# Refining a minibinder against a Sphingomonadales ACT domain

The target is an ACT domain-containing protein from Sphingomonadales, and the sequence used here may cover just one domain of it.

Target sequence: MEASSATGTATFVVTAARCPQLLCRLLGLFAQQDRVVEALSVEARPRGYRAAITIAGIDAQRAEIIEHKMRAIVSVRTVRLRFG

The starting design is an 86-residue minibinder: MREYVDQIKSYADYAAVEFEGGDEILTLEHKDRKKMKDLVKKVVNNLDVKSIELEGKDEVKVRINTKGLPEDQLKKLVEIIKEVLQ

Predicted starting complex, target first:
Amino acid sequence: MEASSATGTATFVVTAARCPQLLCRLLGLFAQQDRVVEALSVEARPRGYRAAITIAGIDAQRAEIIEHKMRAIVSVRTVRLRFG
Amino acid sequence: MREYVDQIKSYADYAAVEFEGGDEILTLEHKDRKKMKDLVKKVVNNLDVKSIELEGKDEVKVRINTKGLPEDQLKKLVEIIKEVLQ
């Protein structure tokens, strides 16, 4: 079928409850892959965290898998995935 | 945090503290992306910083908002930086 071999830049915008291990879990999703974290921000909010993670060299199918894994983390409330 | 910058200057390609909108921002630059990612992980896990950002490819920049950080945590931040970037 259409091979989504095209890679690009993906940004994951995550909101979550305060959890000391949250960032480790989020970054752990990328540690076993060749993908490079180009940018990362974590901002403390009154009711939790907002994190943005920008990854280069990732295709859409892989990004979607990671999005699902992020949503499976108990403390994570929302995940938005943007390409480009 | 300004009084501690001299202790960490030799561990990074750039280290400075600036005030932005009433917040105190520590900026560090280093070439080793793995070390800078480890720094971010340890800071988020061990300290109550207001925010932390990492960006860049060839020279990685980390910006830490230290506003309101207690003195004991400022000292821990210095220790973490020395440990990770040595």

This design meets the target in two ways. Its third strand runs along the edge of a target strand, with backbone hydrogen bonds from binder Lys50, Ile52, Leu54 and Gly56 to target Ala44, Val42, Leu40 and Glu38, respectively. Binder Glu53 and Glu55 rest against target Ser41 and Ala39, and binder Lys57 forms a salt bridge with target Glu38.

Alongside the strand lies the binder's second helix. Its Lys41 and Val44 touch Leu27 and Leu23 on a target helix, while its Arg33 reaches the target loop containing Val36 and Val37.

All structures and binding effects described here are computed rather than measured, so they may be mistaken. Each mutant changes one binder residue and is compared with the parent sequence, meaning the best design up to that point.

## The C-terminus and the near end of helix 2

Gln86Asn may leave the binder about as potent at binding the target as the parent sequence. The mutation shortens an amide side chain by one carbon at the very end of the chain, where neither version makes a lasting target contact. Binder Lys41 picks up a contact with target Cys24 in this model, but with no evident benefit. Gln86 stays.

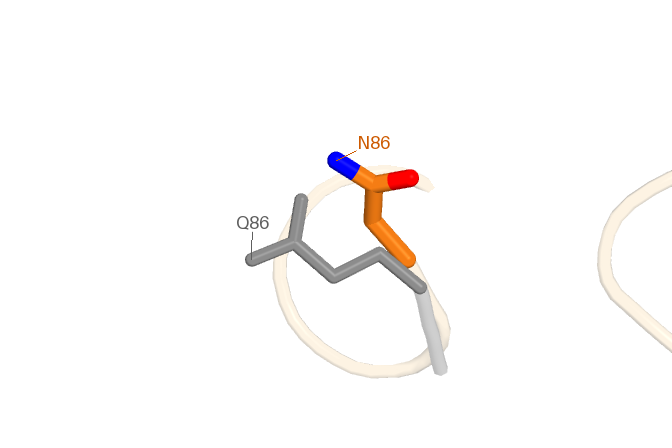
Gln86Asn, with the old side chain in gray and the new one in orange; target residues, blue in these close-ups, are too distant to appear here. Here and below, any dashes link polar atoms that lie close in one sampled model; the description keeps to bonds found in a majority of the models.

Predicted binding strength for the Arg33Phe mutant seems level with the parent sequence. Arginine lies against target Val36 and donates a hydrogen bond to the backbone of target Val37. Phenylalanine cannot make that bond and instead sets its ring against Val37, while binder Lys37 gains a contact with target Leu27. The new packing plausibly offsets what is lost, and Arg33 is retained.

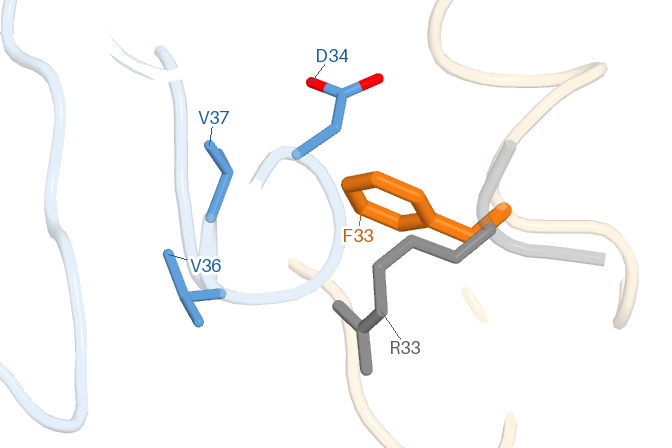
Arg33Phe beside target Asp34, Val36 and Val37.

For Arg33Lys, the computed binding verdict is unfavorable. Lysine keeps the positive charge, but the model no longer places the binder reliably, so there are no new contacts to set against arginine's. Lysine offers neither arginine's broad, flat guanidinium group nor phenylalanine's nonpolar ring, which may matter beside two valines. Charge alone does not appear sufficient here, and the mutation is dropped.

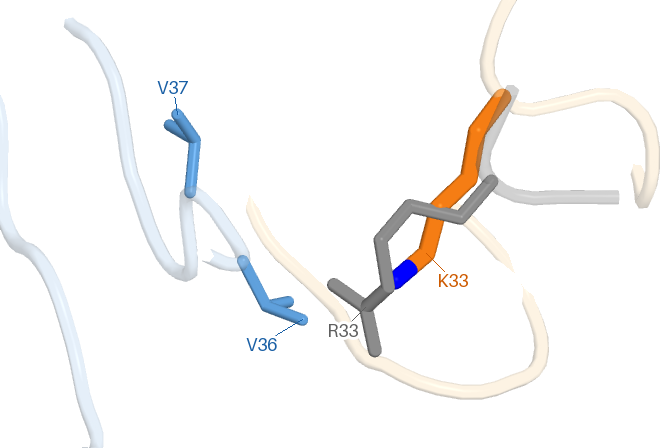
Arg33Lys beside target Val36 and Val37.

## Where strand 3 and helix 2 meet the target

Leu54Lys yields a binder predicted to hold the target more loosely than the parent sequence does. Leu54 sits in the paired strand, exchanging backbone hydrogen bonding with target Leu40. Lysine has the same backbone groups, yet this mutant has no trustworthy bound arrangement. A likely reason is that the side chain lies in nonpolar surroundings, where a charge would be costly to strip of water. Leu54 remains.

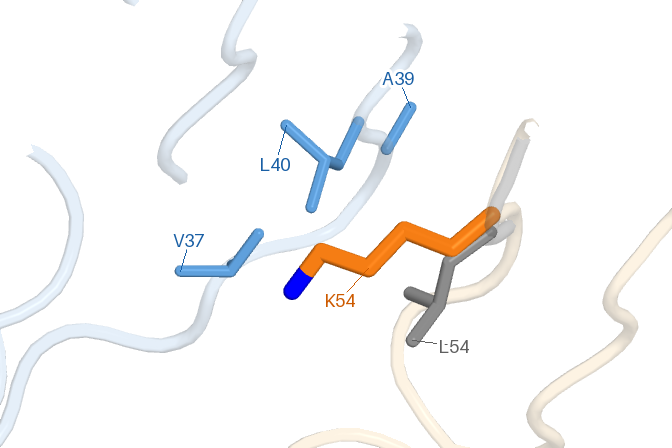
Leu54Lys, laid onto the earlier design's pose, near target Val37, Ala39 and Leu40.

The modeled complex suggests that Lys37Leu tightens binding greatly compared with the parent sequence. The lysine on helix 2 only grazes target Val37, whereas leucine settles against it, and binder Lys41 adds a contact with target Cys24. This part of the target, which includes Leu27 and Leu40, is hydrophobic. Leucine suits a helix and can probably cover such a surface without bringing a charge into it. Lys37Leu is carried forward in the new parent sequence.

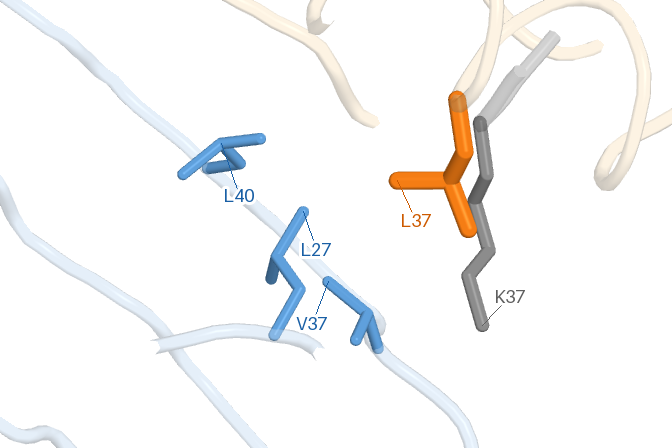
Lys37Leu among target Leu27, Val37 and Leu40.

Lys41Val may make the binder more potent at binding the target than the parent sequence. One helical turn beyond Leu37, the lysine lies across target Cys24 and Leu27. The shorter, branched valine contacts target Leu23 instead. Since contacts are exchanged rather than simply added, the predicted gain may come from placing a compact nonpolar group where a flexible, charged one had been. The parent sequence now carries Lys37Leu+Lys41Val.

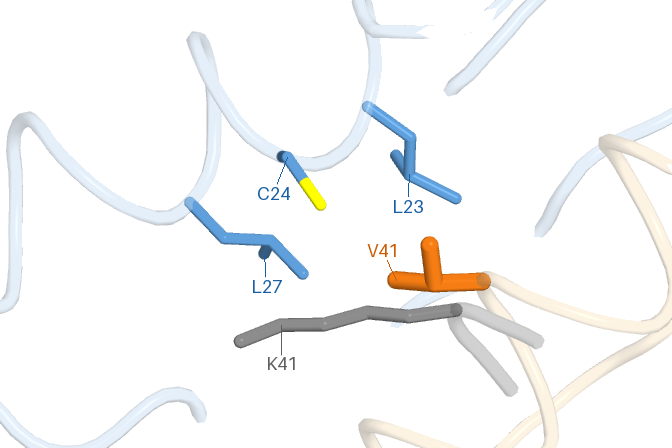
Lys41Val facing target Leu23, Cys24 and Leu27.

## Strand 1, strand 3 and the helix beside them

Binding strength for the Asp13Leu mutant is predicted to match that of the parent sequence. This too replaces a charged residue with a hydrophobic one, but on the binder's first strand, where neither side chain keeps in contact with the target. With no target surface to cover, the leucine presumably has nothing to contribute. Asp13 is kept.

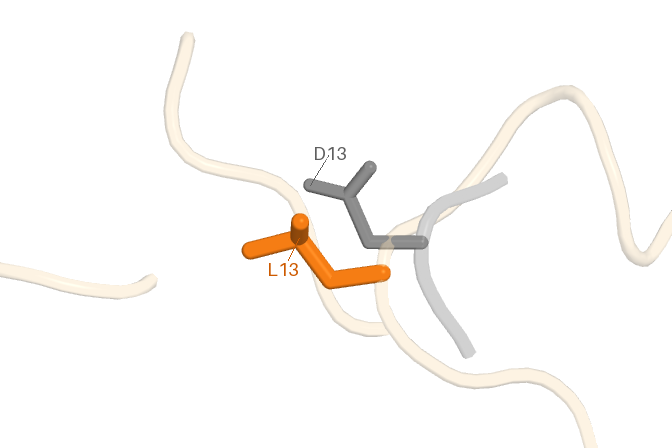
Asp13Leu, with no target residue close enough to be drawn.

Looking at Ile52Lys, the predicted effect on binding is strongly unfavorable. In the parent sequence, Ile52 both hydrogen-bonds to the backbone of target Val42 and presses its side chain against that residue. With lysine, the model cannot settle on a convincing complex. Isoleucine favors strands and matches a nonpolar neighbor, so a long, charged replacement probably undermines both the pairing and the packing. The mutant is set aside.

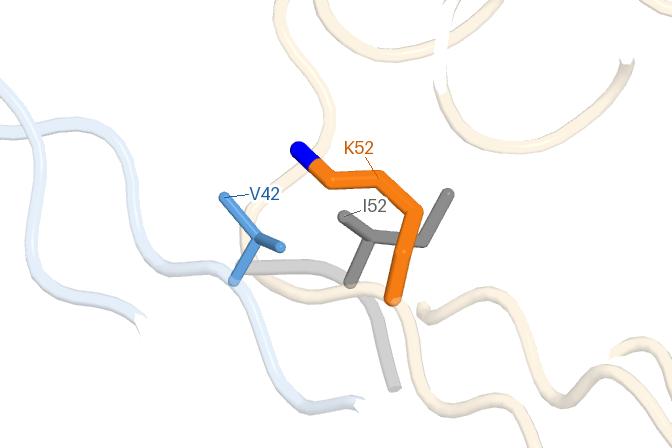
Ile52Lys next to target Val42.

With Arg33Leu, the binder is expected to be about as tight as the parent sequence. Leucine gives up the hydrogen bond to target Val37 and only brushes target Val36 and Val37. Elsewhere, binder Gly56 regains the backbone bond to target Glu38 seen in the starting design. Together with the phenylalanine result, this suggests that arginine's hydrogen bond is dispensable, although it leaves the poor showing of lysine only partly explained. Arg33 stays.

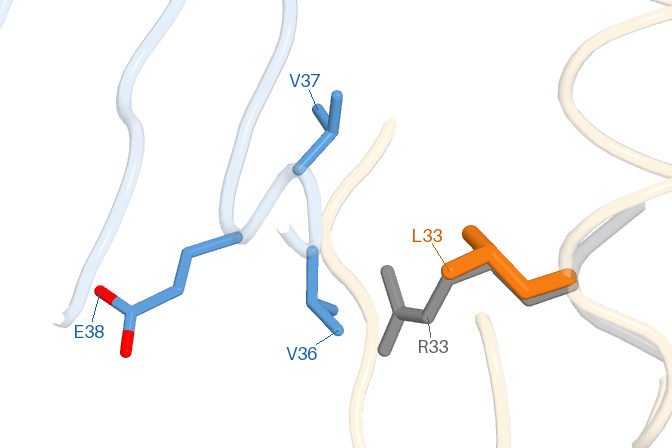
Arg33Leu near target Val36, Val37 and Glu38.

In the modeled complex, Leu54Gln loosens binding relative to the parent sequence. The backbone bond to target Leu40 survives and binder Leu37 gains a contact with target Leu27, but binder Ile52 loses its packing against target Val42. Glutamine is uncharged, so the trouble at position 54 seems to extend to polar side chains more broadly. An intact backbone bond does not guarantee that the side chain fits, and Leu54 is kept.

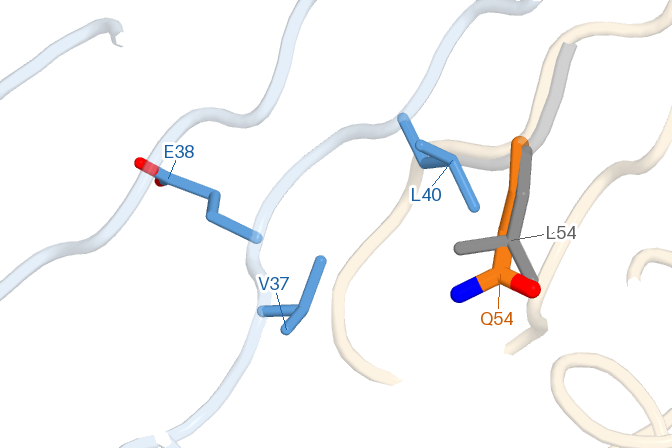
Leu54Gln near target Val37, Glu38 and Leu40.

## The far end of helix 2 and the neighboring strand

Asn45Asp may render the binder more potent at binding the target than the parent sequence. Asparagine touches target Pro20 and hydrogen-bonds to its backbone. Aspartate, nearly identical in shape but negatively charged, bonds to the backbone of target Gln21 instead.

These target residues form the loop leading into a helix. A carboxylate is a strong acceptor for backbone NH groups, and negative charge is often welcome near the start of a helix, which could account for the predicted gain. The parent sequence becomes Lys37Leu+Lys41Val+Asn45Asp.

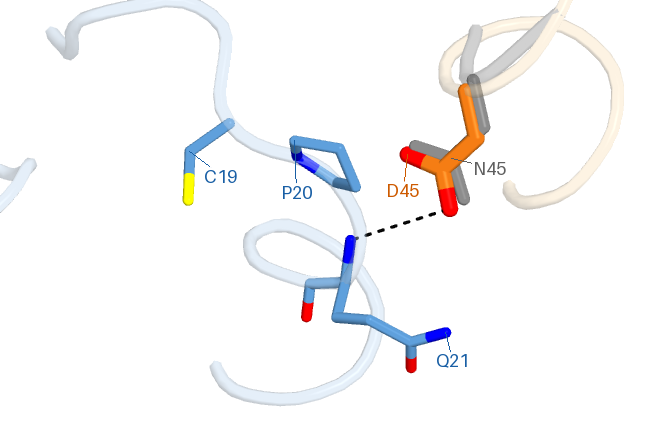
Asn45Asp beside target Cys19, Pro20 and Gln21.

Computed binding strength for the Glu55Leu mutant appears unchanged from the parent sequence. Glutamate makes only glancing contact with target Glu38 and Ala39, and leucine does the same with Glu38 alone. Side chains alternate sides along a strand, so position 55 points away from the face that holds Ile52 and Leu54. It seems too loosely engaged for this change in chemistry to count, and Glu55 remains.

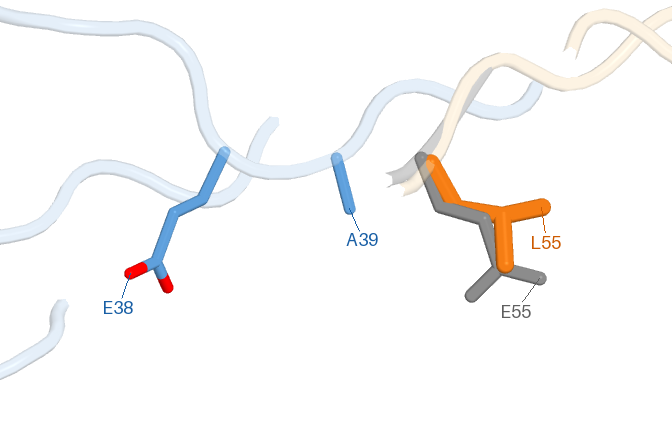
Glu55Leu near target Glu38 and Ala39.

For Asp45Ser, the predicted binding verdict is unfavorable against the parent sequence. Serine bonds to the backbone of target Pro20, as asparagine did, in place of Gln21. Binder Val44 also loses its backbone hydrogen bond to target Arg18 and its contact with target Tyr49. Both neutral residues tried here bond to Pro20 and fare worse than aspartate, which points to the charged acceptor at Gln21 as the useful feature. Asp45 is retained.

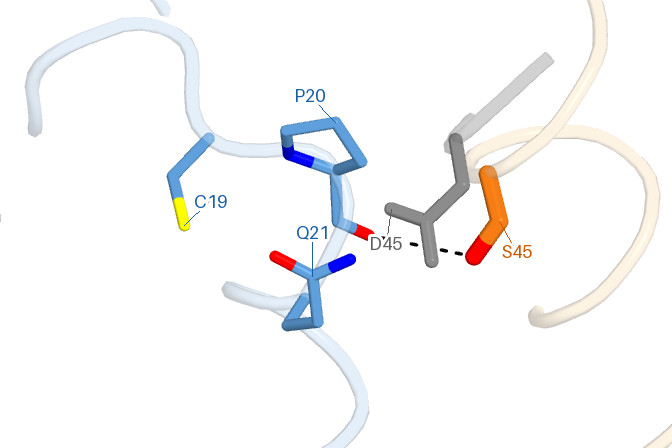
Asp45Ser beside target Cys19, Pro20 and Gln21.

## Along strand 3 and into its loop

Leu54Tyr gives a binder predicted to be as tight as the parent sequence. Tyrosine preserves the backbone bond to target Leu40 and spreads its ring over target Val37, Ala39 and Leu40. Binder Gly56 gains a backbone bond to target Glu38, while binder Arg33 loses its bond to target Val37. The largely nonpolar ring is tolerated where lysine and glutamine are not, consistent with a need for hydrophobic bulk. Its extra contacts bring no net gain, so Leu54 stays.

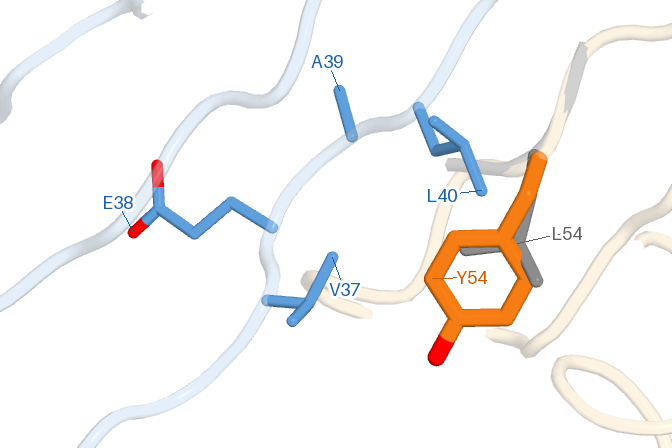
Leu54Tyr against target Val37, Glu38, Ala39 and Leu40.

The model suggests that Glu53His leaves binding where it is in the parent sequence. Glutamate rests against target Ser41. Histidine keeps that contact and adds hydrogen bonds to Ser41 and to the backbone of target Leu40. On this probably more exposed face of the strand, the new bonds may merely replace bonds to water. The mutation is not adopted.

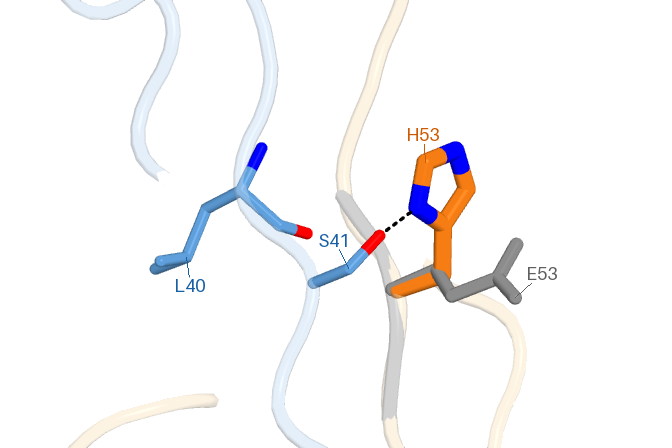
Glu53His beside target Leu40 and Ser41.

Ser51Trp may leave the binder just as potent as the parent sequence. Serine and tryptophan both contact target Glu43, and the much larger ring finds no additional partner. A charged, flexible neighbor likely offers little nonpolar surface for it to bury. Ser51 is kept.

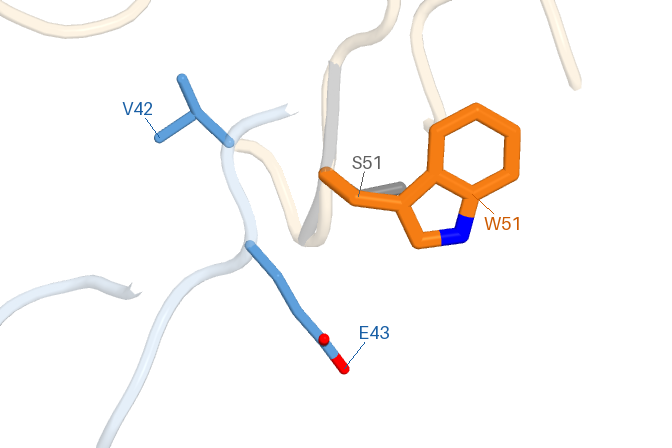
Ser51Trp near target Val42 and Glu43.

Predicted binding strength for the Ile52Pro mutant is far below that of the parent sequence. Proline still touches target Val42 and keeps a backbone bond to it, but other contacts disappear: binder Val44 to target Arg18, binder Asp45 to target Gln21, and binder Ser51 to target Glu43. Proline has no backbone NH, and its ring restricts the chain, so it may distort the strand and shift the adjacent helix end. As with lysine, losing a strand-favoring hydrophobic residue appears costly, and Ile52 remains.

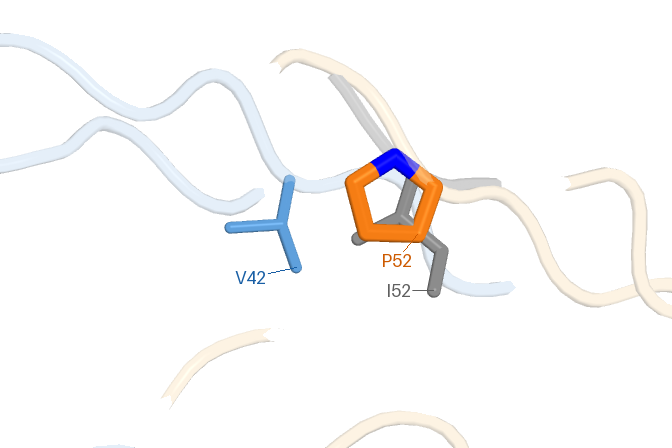
Ile52Pro next to target Val42.

Looking at Gly56Asn, the computed binding verdict is neutral. Glycine, in the loop after strand 3, scarcely reaches target Glu38 in the parent sequence. Asparagine lies against Glu38, pairs with its backbone, and hydrogen-bonds to the backbones of target Asp34 and Val37. Binder Lys34 also gains a contact with target Asp34, while binder Val41 loses one with target Cys24. The contacts alone do not explain why this richer network brings no predicted gain. Gly56 stays.

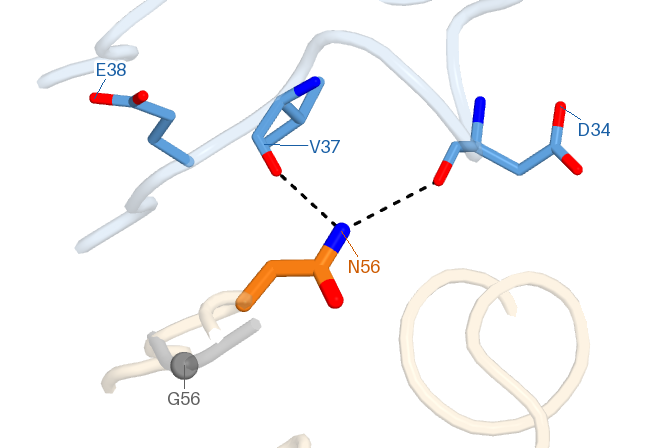
Gly56Asn among target Asp34, Val37 and Glu38.

## What this target wants from a binder

The best design is Lys37Leu+Lys41Val+Asn45Asp, which has a confidently modeled interface and is predicted to bind far more tightly than the starting design.

Final sequence: MREYVDQIKSYADYAAVEFEGGDEILTLEHKDRKKMLDLVVKVVDNLDVKSIELEGKDEVKVRINTKGLPEDQLKKLVEIIKEVLQ

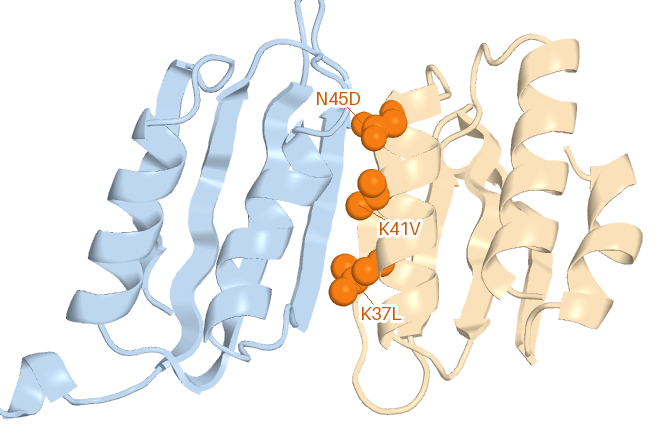
The final complex, with the target in pale blue, the binder in pale orange and the side chains that differ from the start as orange spheres.

The predictions favor a binder that pairs a strand with the target's strand edge and covers the neighboring hydrophobic surface with a helix. Binder Lys50, Ile52 and Leu54 supply the backbone bonds to target Ala44, Val42 and Leu40. Position 52 does best with a branched, nonpolar, strand-forming side chain, and position 54 accepts leucine or tyrosine.

On the helix, the models favor a nonpolar face: binder Leu37 against target Val37, binder Val40 against target Leu40, binder Val41 against target Leu23 and Cys24, and binder Val44 against target Leu23, Val42 and Tyr49. At the helix's far end, they favor aspartate at position 45, bonded to the backbone of target Gln21, with the backbone of binder Val44 bonded to target Arg18.

The predictions argue against lysine at binder positions 33, 37, 41, 52 and 54, glutamine at 54, proline at 52, and serine or asparagine at 45. Position 33 tolerates arginine, phenylalanine or leucine. The substitutions tried at 51, 53, 55 and 56 make little predicted difference, even when they add bulk or hydrogen bonds, and the same holds away from the interface at 13 and 86.